Mutational analysis of a nanobody designed against a polymer-forming cytoskeletal protein

The target was the polymer-forming cytoskeletal protein from Deltaproteobacteria bacterium.

Target sequence: MRFWKKNSHSNHGATSVIDHGCDAQGRLSFVGTVAMNGKFQGEVFSADTLYLGAHGEIEAEVRVTVGIISGEVKGNITGGERIELSRTARIFGNIVTPVLVLEEGAVFDGQCKTSRQNGGESE

Starting nanobody, numbered sequentially rather than by an antibody scheme: QVQLQESGGGLVQAGGSLRLSCAASAANFSDYAMGWYRQAPGKERAAAAAAESEDRTVAADSVKGRFTISRDNAKNTVYLQMNSLKPEDTAVYYCAAFDFGDHPGSYWGQGTQVTVSS

Predicted complex (target, then binder):
Amino acid sequence: MRFWKKNSHSNHGATSVIDHGCDAQGRLSFVGTVAMNGKFQGEVFSADTLYLGAHGEIEAEVRVTVGIISGEVKGNITGGERIELSRTARIFGNIVTPVLVLEEGAVFDGQCKTSRQNGGESE
Amino acid sequence: QVQLQESGGGLVQAGGSLRLSCAASAANFSDYAMGWYRQAPGKERAAAAAAESEDRTVAADSVKGRFTISRDNAKNTVYLQMNSLKPEDTAVYYCAAFDFGDHPGSYWGQGTQVTVSS
Repeated sequence: MRFWKKNSHSNHGATSVIDHGCDAQGRLSFVGTVAMNGKFQGEVFSADTLYLGAHGEIEAEVRVTVGIISGEVKGNITGGERIELSRTARIFGNIVTPVLVLEEGAVFDGQCKTSRQNGGESE
Repeated sequence: QVQLQESGGGLVQAGGSLRLSCAASAANFSDYAMGWYRQAPGKERAAAAAAESEDRTVAADSVKGRFTISRDNAKNTVYLQMNSLKPEDTAVYYCAAFDFGDHPGSYWGQGTQVTVSS
């Protein structure tokens, strides 16, 4: 972990980490719900939720539990539980996730593998 | 394929400390990211801390500086050291393991109760 969060902004309960106009690279790790709206290169890890806004651009290996993607990703995405591609999403790379939600209008150029885990909790 | 067992919960007075442990039955424990989550009555379960490796950890803002996650890959164990406890830390604490490989998924323990009295 490099520095403590740069700036925190409430955005539907999300903390904004890399905002519009920022261009960063490295390894980003977080818990909780985080919104990214700028440019990032490298690796992204979260045990929780990544929100990538419509103007966000990630060139990275992305490993998150839940990904809600409205922007552009160049790289592979592994979703621990679910990846959702909004109508403005543009994905260039592969997605591996138990659940993929794809809205009409999203661009997905790659392969998708959906694998169900036999480890979910019953009631 | 991964079973998790939490221990170390209990009743503690405000300002006190508690250390939670989570033993994992996994062949390749070091390949899993580990986390501690908590759920207070009537609230959604929320992350307290996560450890991608022994050296790469992150904690939620609400517990930063008070809670420290650590893991010992040789013992297949993850810990949560909780200091300066407050009544609002009262919750069931869950250990979780996250597989981001070819068959992604998460595994959860049954939870351990932590109660912080004023």

All structures and effects on binding described here were computed, and none was measured in an experiment.

The first mutant, D102L/S106P, altered the nanobody's CDR3, where Asp102 made a backbone hydrogen bond to target Lys113 and Ser106 hydrogen-bonded to target Glu81. It was predicted to bind far more weakly than its parent, the starting design. No reliable binding mode emerged. Proline may have distorted the loop, but its effect could not be separated from that of the leucine.

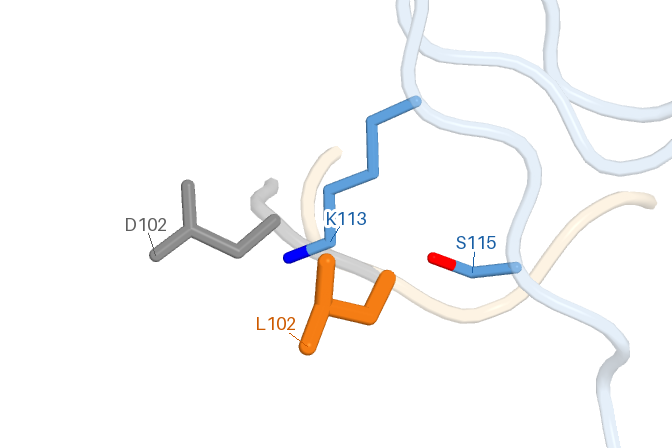
D102L overlaid on the parent's pose, with the old side chain in gray, the new one in orange and target Lys113 and Ser115 in blue. Throughout, dashed lines are the polar contacts of just the one model drawn; a bond that most other predictions lack is treated as absent in the text.

V58R replaced a CDR2 valine that rested against target Phe30. This mutant ranked far worse than the parent and could not be placed on the target with confidence. A long, charged side chain was probably a poor fit for a close nonpolar contact.

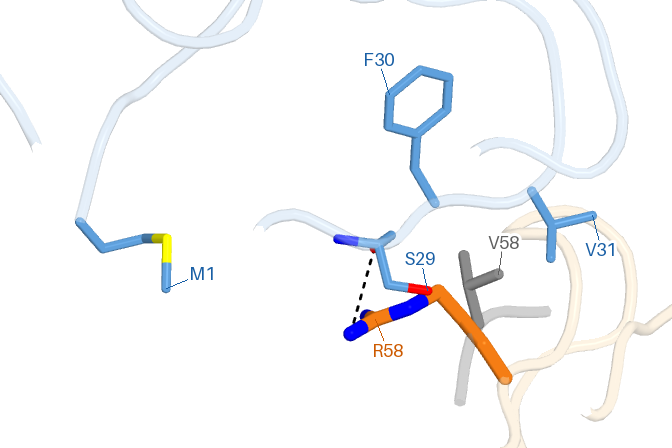
V58R with target Ser29, Phe30 and Val31.

In P104L/Y107F, both mutations lay in CDR3. Pro104 packed against target Thr78, Val96 and Pro98, whereas Tyr107 had no consistent partner. The pair was predicted to weaken binding. Leu104 retained only Val96, although Phe107 reached target Gly119 and the nanobody's Tyr37 gained packing against target Ala47. Losing the close fit of the proline ring was a plausible cause, though this mutant alone could not establish it.

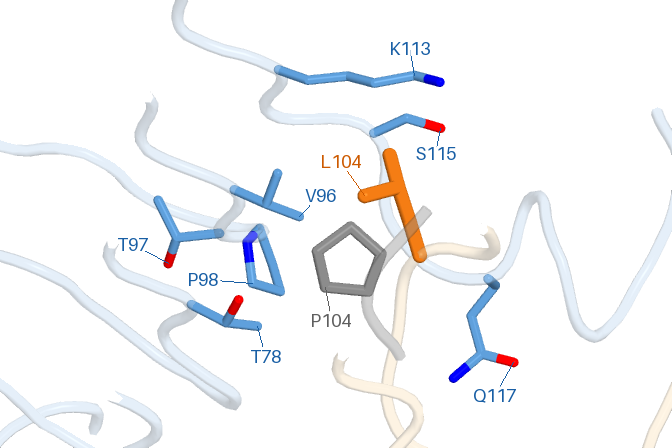
P104L among target residues including Thr78, Val96 and Pro98.

Arg56 in CDR2 lay against target Arg27, bringing two positive charges together. Its replacement in R56N was predicted to be neutral, and the parent was kept. Asn56 hydrogen-bonded to target Ser29 instead, so the new bond and the relief of repulsion may have roughly offset the lost packing.

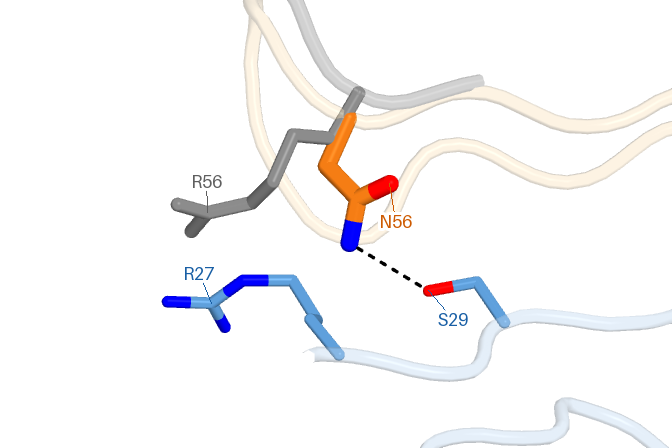
R56N beside target Arg27 and Ser29.

D102P put proline in place of the CDR3 aspartate that made a backbone hydrogen bond to target Lys113. The mutant ranked about level with the parent and was not adopted. Pro102 made a backbone hydrogen bond to target Ser115, suggesting that this stretch of the loop could engage the target without an acidic side chain.

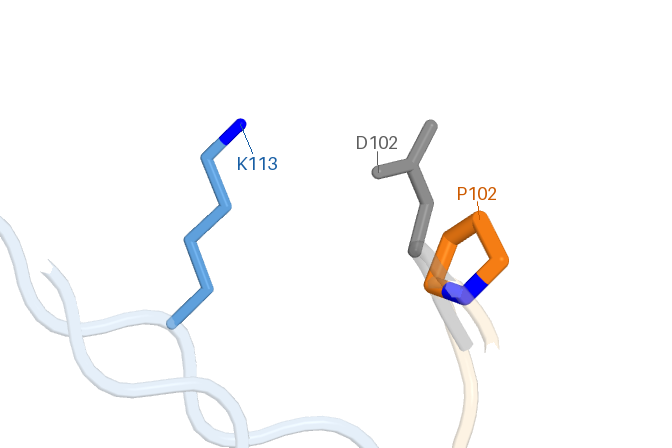
D102P shown with target Lys113.

Y107F was next made alone, removing the hydroxyl from a CDR3 tyrosine with no stable target contact. Predicted binding was essentially unchanged, and tyrosine was retained. Phe107 only grazed target Gly119. This pointed to P104L as the likelier source of the loss in P104L/Y107F.

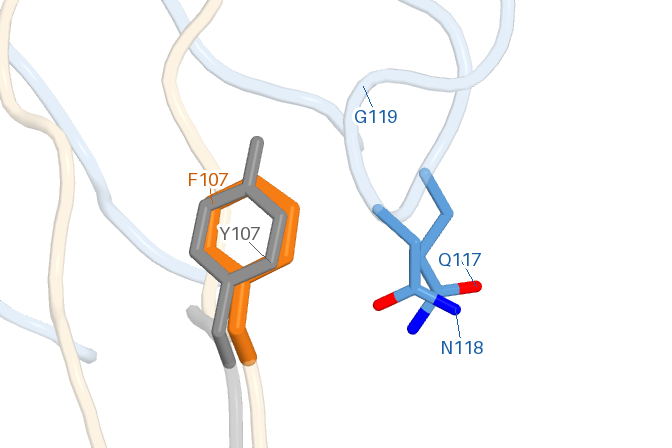
Y107F near target Gln117, Asn118 and Gly119.

A50Y introduced a large aromatic side chain in CDR2, where Ala50 made only glancing contact with target Val31 and Ala47. The mutation was predicted to be deleterious. Tyr50 packed against target Val31, Ala47 and Asp48 and hydrogen-bonded to Asp48 and the Ala47 backbone, but the nanobody shifted. Its His103 met target Gln117, while its framework Ala47 lost contact with target Val31. Making room for the ring apparently cost more than the new interactions returned.

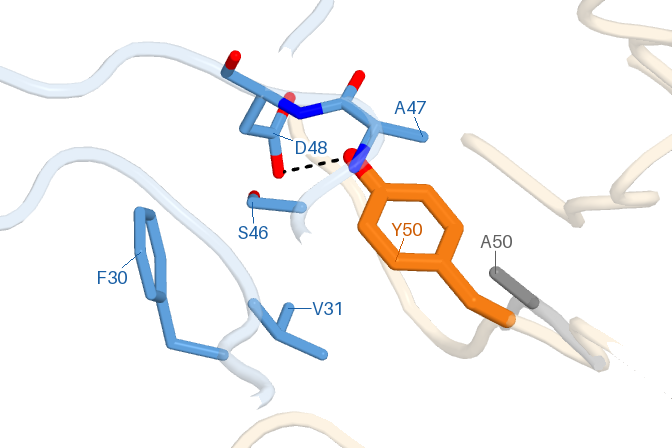
A50Y with target residues including Val31, Ala47 and Asp48.

R56P returned to the CDR2 arginine that lay against target Arg27. This mutant was predicted to bind more weakly. Pro56 made no lasting contact, although the nanobody's Glu52 gained a salt bridge to target Arg27 and its Val58 reached target Val31. Because asparagine had been tolerated, the loss probably reflected proline's backbone constraints or its failure to supply a replacement contact.

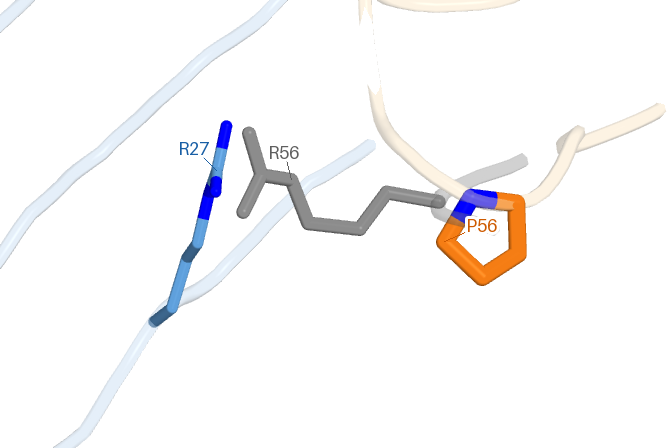
R56P alongside target Arg27.

In CDR1, A33L enlarged an alanine that sat against target Phe45. It was predicted to weaken binding greatly, and no dependable model of the complex was obtained. The space beside the phenyl ring probably accommodated a methyl group but not a leucine side chain.

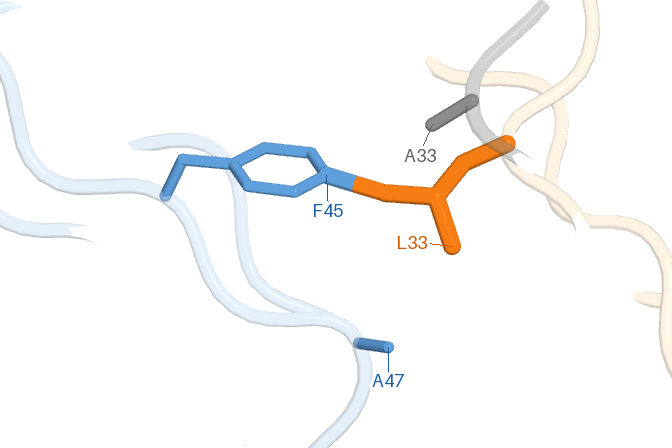
A33L with target Phe45 and Ala47.

F100L changed a CDR3 phenylalanine that spanned target Phe45, Arg63, Val64, Thr78 and Gly80. The mutant ranked worse. Leu100 kept only Phe45 and Arg63, and new packing by the nanobody's Phe98, Pro104 and Ser106 against target Thr65, Thr97 and Glu81, respectively, did not compensate. A broad, flat ring seemed better able than leucine to cover these neighboring strands.

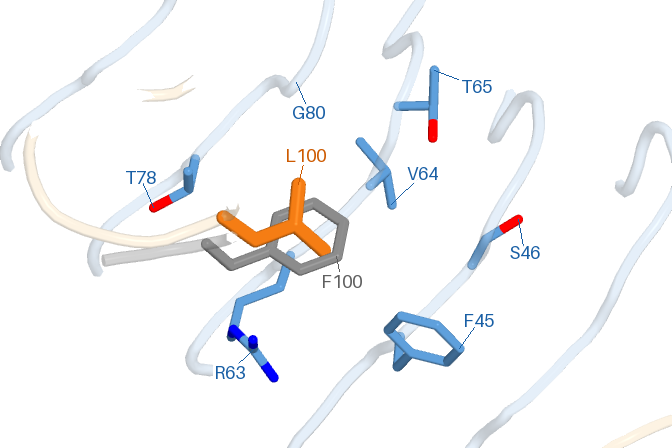
F100L and target residues including Phe45, Arg63, Val64, Thr78 and Gly80.

S106I exchanged the CDR3 serine that hydrogen-bonded to target Glu81 for a branched hydrophobic residue. It was predicted to strengthen binding, and the mutant became the parent. Ile106 packed against target Thr65, Gly80 and Glu81. Elsewhere in the nanobody, Glu52 gained a hydrogen bond to target Ser29 and Pro104 reached target Thr97, while Phe100 lost target Gly80. Covering this loop surface was probably worth more than a hydrogen bond for which water could compete.

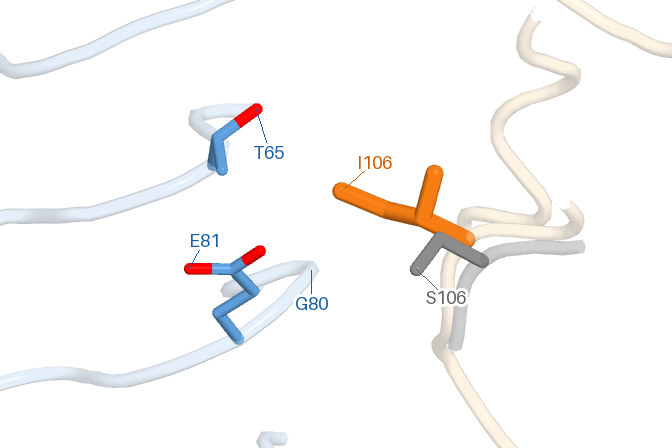
S106I with target Thr65, Gly80 and Glu81.

On the S106I parent, R56H/F100Y altered both the arginine beside target Arg27 and the phenylalanine lying on target Phe45, Arg63, Val64 and Thr78. The combination was predicted to be deleterious. His56 packed against Arg27 and hydrogen-bonded to it, but Tyr100 lost Val64, and the nanobody's Pro104 lost Thr78. The added hydroxyl may have disturbed the seating of CDR3, although neither mutation was examined alone.

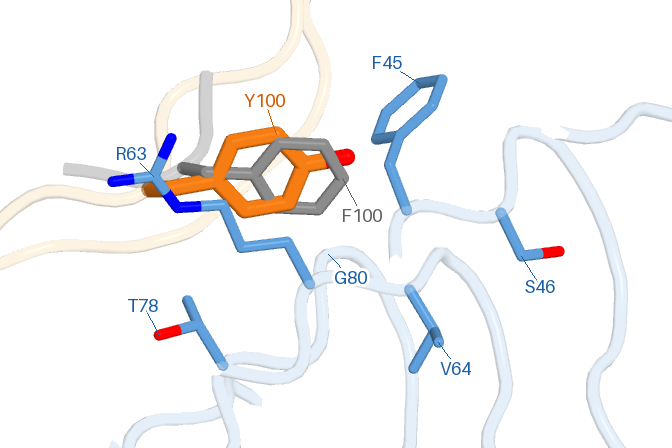
F100Y amid target residues including Phe45, Arg63, Val64 and Thr78.

G105Q added a side chain to a CDR3 glycine that lightly touched target Gly80. The mutant was predicted to bind more tightly, and G105Q was carried forward with S106I. Gln105 still only brushed Gly80, while the nanobody lost the backbone hydrogen bond from Asp102 to target Lys113 and the packing of Pro104 against target Thr97. The contacts did not explain the gain.

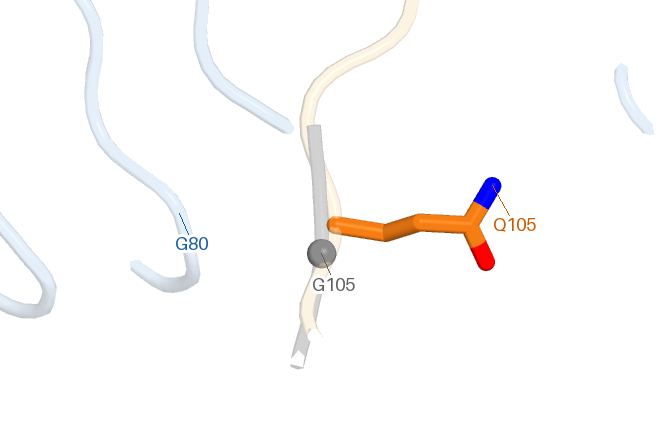
G105Q next to target Gly80.

F98Y added a hydroxyl to the CDR3 phenylalanine that rested on target Ala47. It ranked worse than the G105Q/S106I parent, even though Tyr98 kept that contact and hydrogen-bonded to the Ala47 backbone. The bond may not have repaid the cost of stripping water from the hydroxyl and fitting a longer side chain.

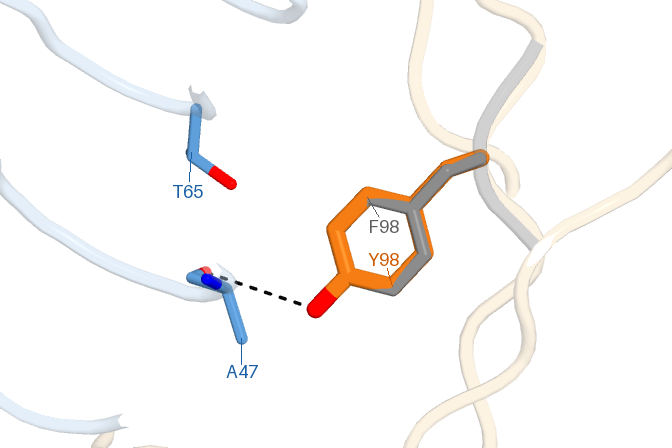
F98Y with target Ala47 and Thr65.

D102L/P104Y replaced Asp102, by then in only marginal contact with target Val96 and Lys113, and Pro104, which lay on target Thr78 and Val96. Much weaker binding was predicted. Leu102 found no steady partner, and Tyr104 kept only Val96, as Leu104 had. This was consistent with a preference for proline at 104, but D102L had also appeared in an earlier mutant that ranked far worse, so either mutation could have been responsible.

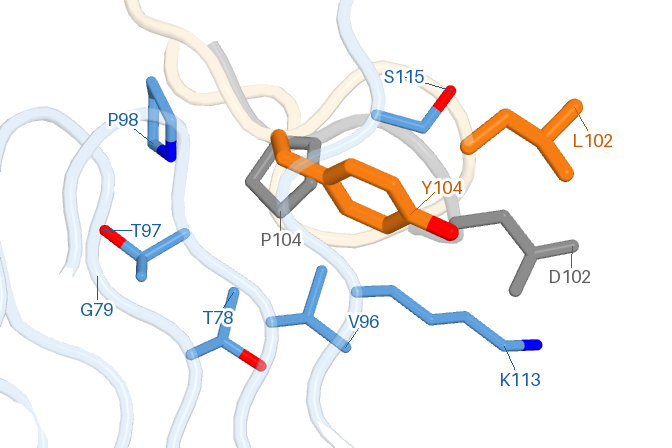
D102L/P104Y with target residues including Thr78, Val96 and Lys113.

D102E/H103F changed adjacent CDR3 residues, of which Asp102 skimmed target Val96 and Lys113, and His103 target Lys113 and Ser115. The pair was predicted to be neutral and was not retained. Glu102 made a backbone hydrogen bond to Lys113, and Phe103 packed against Lys113 and Ser115. Closer contact with this polar part of the target appeared to bring little net benefit.

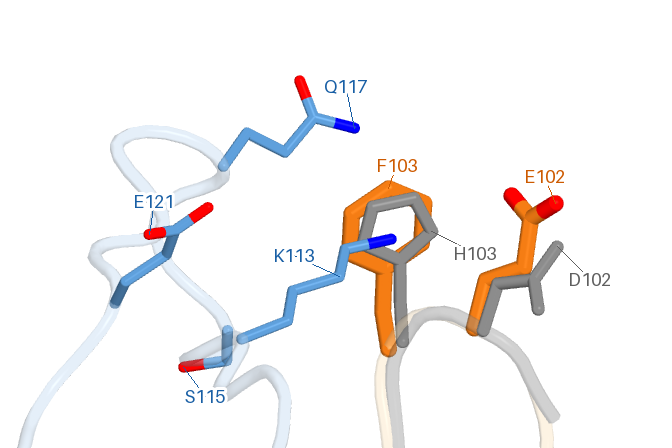
D102E/H103F near target Lys113, Ser115, Gln117 and Glu121.

F98L/I106L placed leucine at two CDR3 positions, where Phe98 contacted target Ala47 and Ile106 contacted target Thr65, Gly80 and Glu81. The mutant ranked better and replaced the parent. Leu98 kept Ala47, Leu106 kept Thr65 and Gly80 but not Glu81, and the nanobody's Phe100 regained Gly80. The reshaped hydrophobic side chains may have let the loop settle more closely, but the gain could not be assigned to either one.

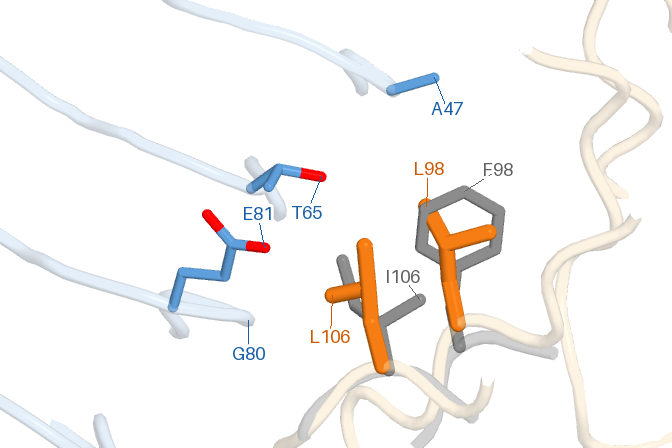
F98L/I106L with target Ala47, Thr65, Gly80 and Glu81.

This mutant was the best design overall. It carried F98L/G105Q/S106L relative to the starting nanobody, had a confidently modelled interface and was predicted to bind far more tightly than that starting design.

Final sequence: QVQLQESGGGLVQAGGSLRLSCAASAANFSDYAMGWYRQAPGKERAAAAAAESEDRTVAADSVKGRFTISRDNAKNTVYLQMNSLKPEDTAVYYCAALDFGDHPQLYWGQGTQVTVSS

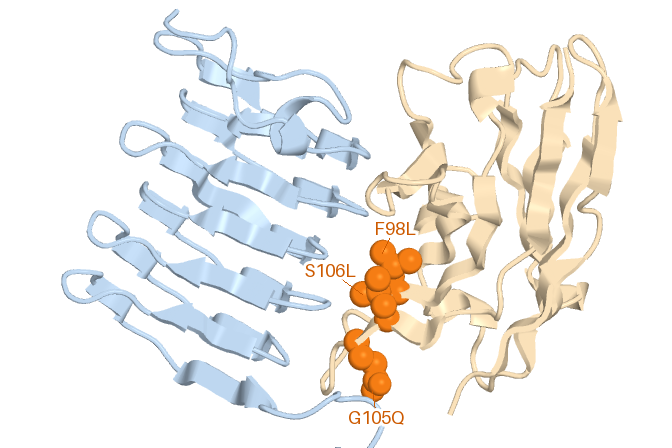
The final complex, with the target in pale blue, the nanobody in pale orange and the side chains that differ from the start as orange spheres.

Taken together, the predictions favored a binder that covered the target's strands and adjoining loops with closely fitted nonpolar side chains, chiefly from CDR3. Phenylalanine was preferred at position 100, across target Phe45, Arg63, Val64, Thr78 and Gly80. Position 106 favored a branched aliphatic residue against target Thr65 and Gly80, and position 98 a nonpolar one against target Ala47, with leucine at both in the best combination. Proline appeared to suit position 104 over target Thr78 and Val96, although it was never replaced alone, and glutamine was preferred to glycine at 105 for reasons that remained unclear.

Outside CDR3, the models favored small residues at 33 and 50, beside target Phe45, and retention of Val58 against target Phe30. Polar contacts came from Tyr37, bonded to the target Ala47 backbone, and Glu52, paired with target Ser29 and Arg63, though neither was varied. Positions 56, 102, 103 and 107 tolerated certain substitutions without predicted gain. The changes to avoid were bulk at 33 or 50, arginine at 58, proline at 56, tyrosine at 98 and leucine at 100. Added hydrogen bonds were an unreliable guide to predicted binding, which seemed to depend more on how well each side chain fitted the space available.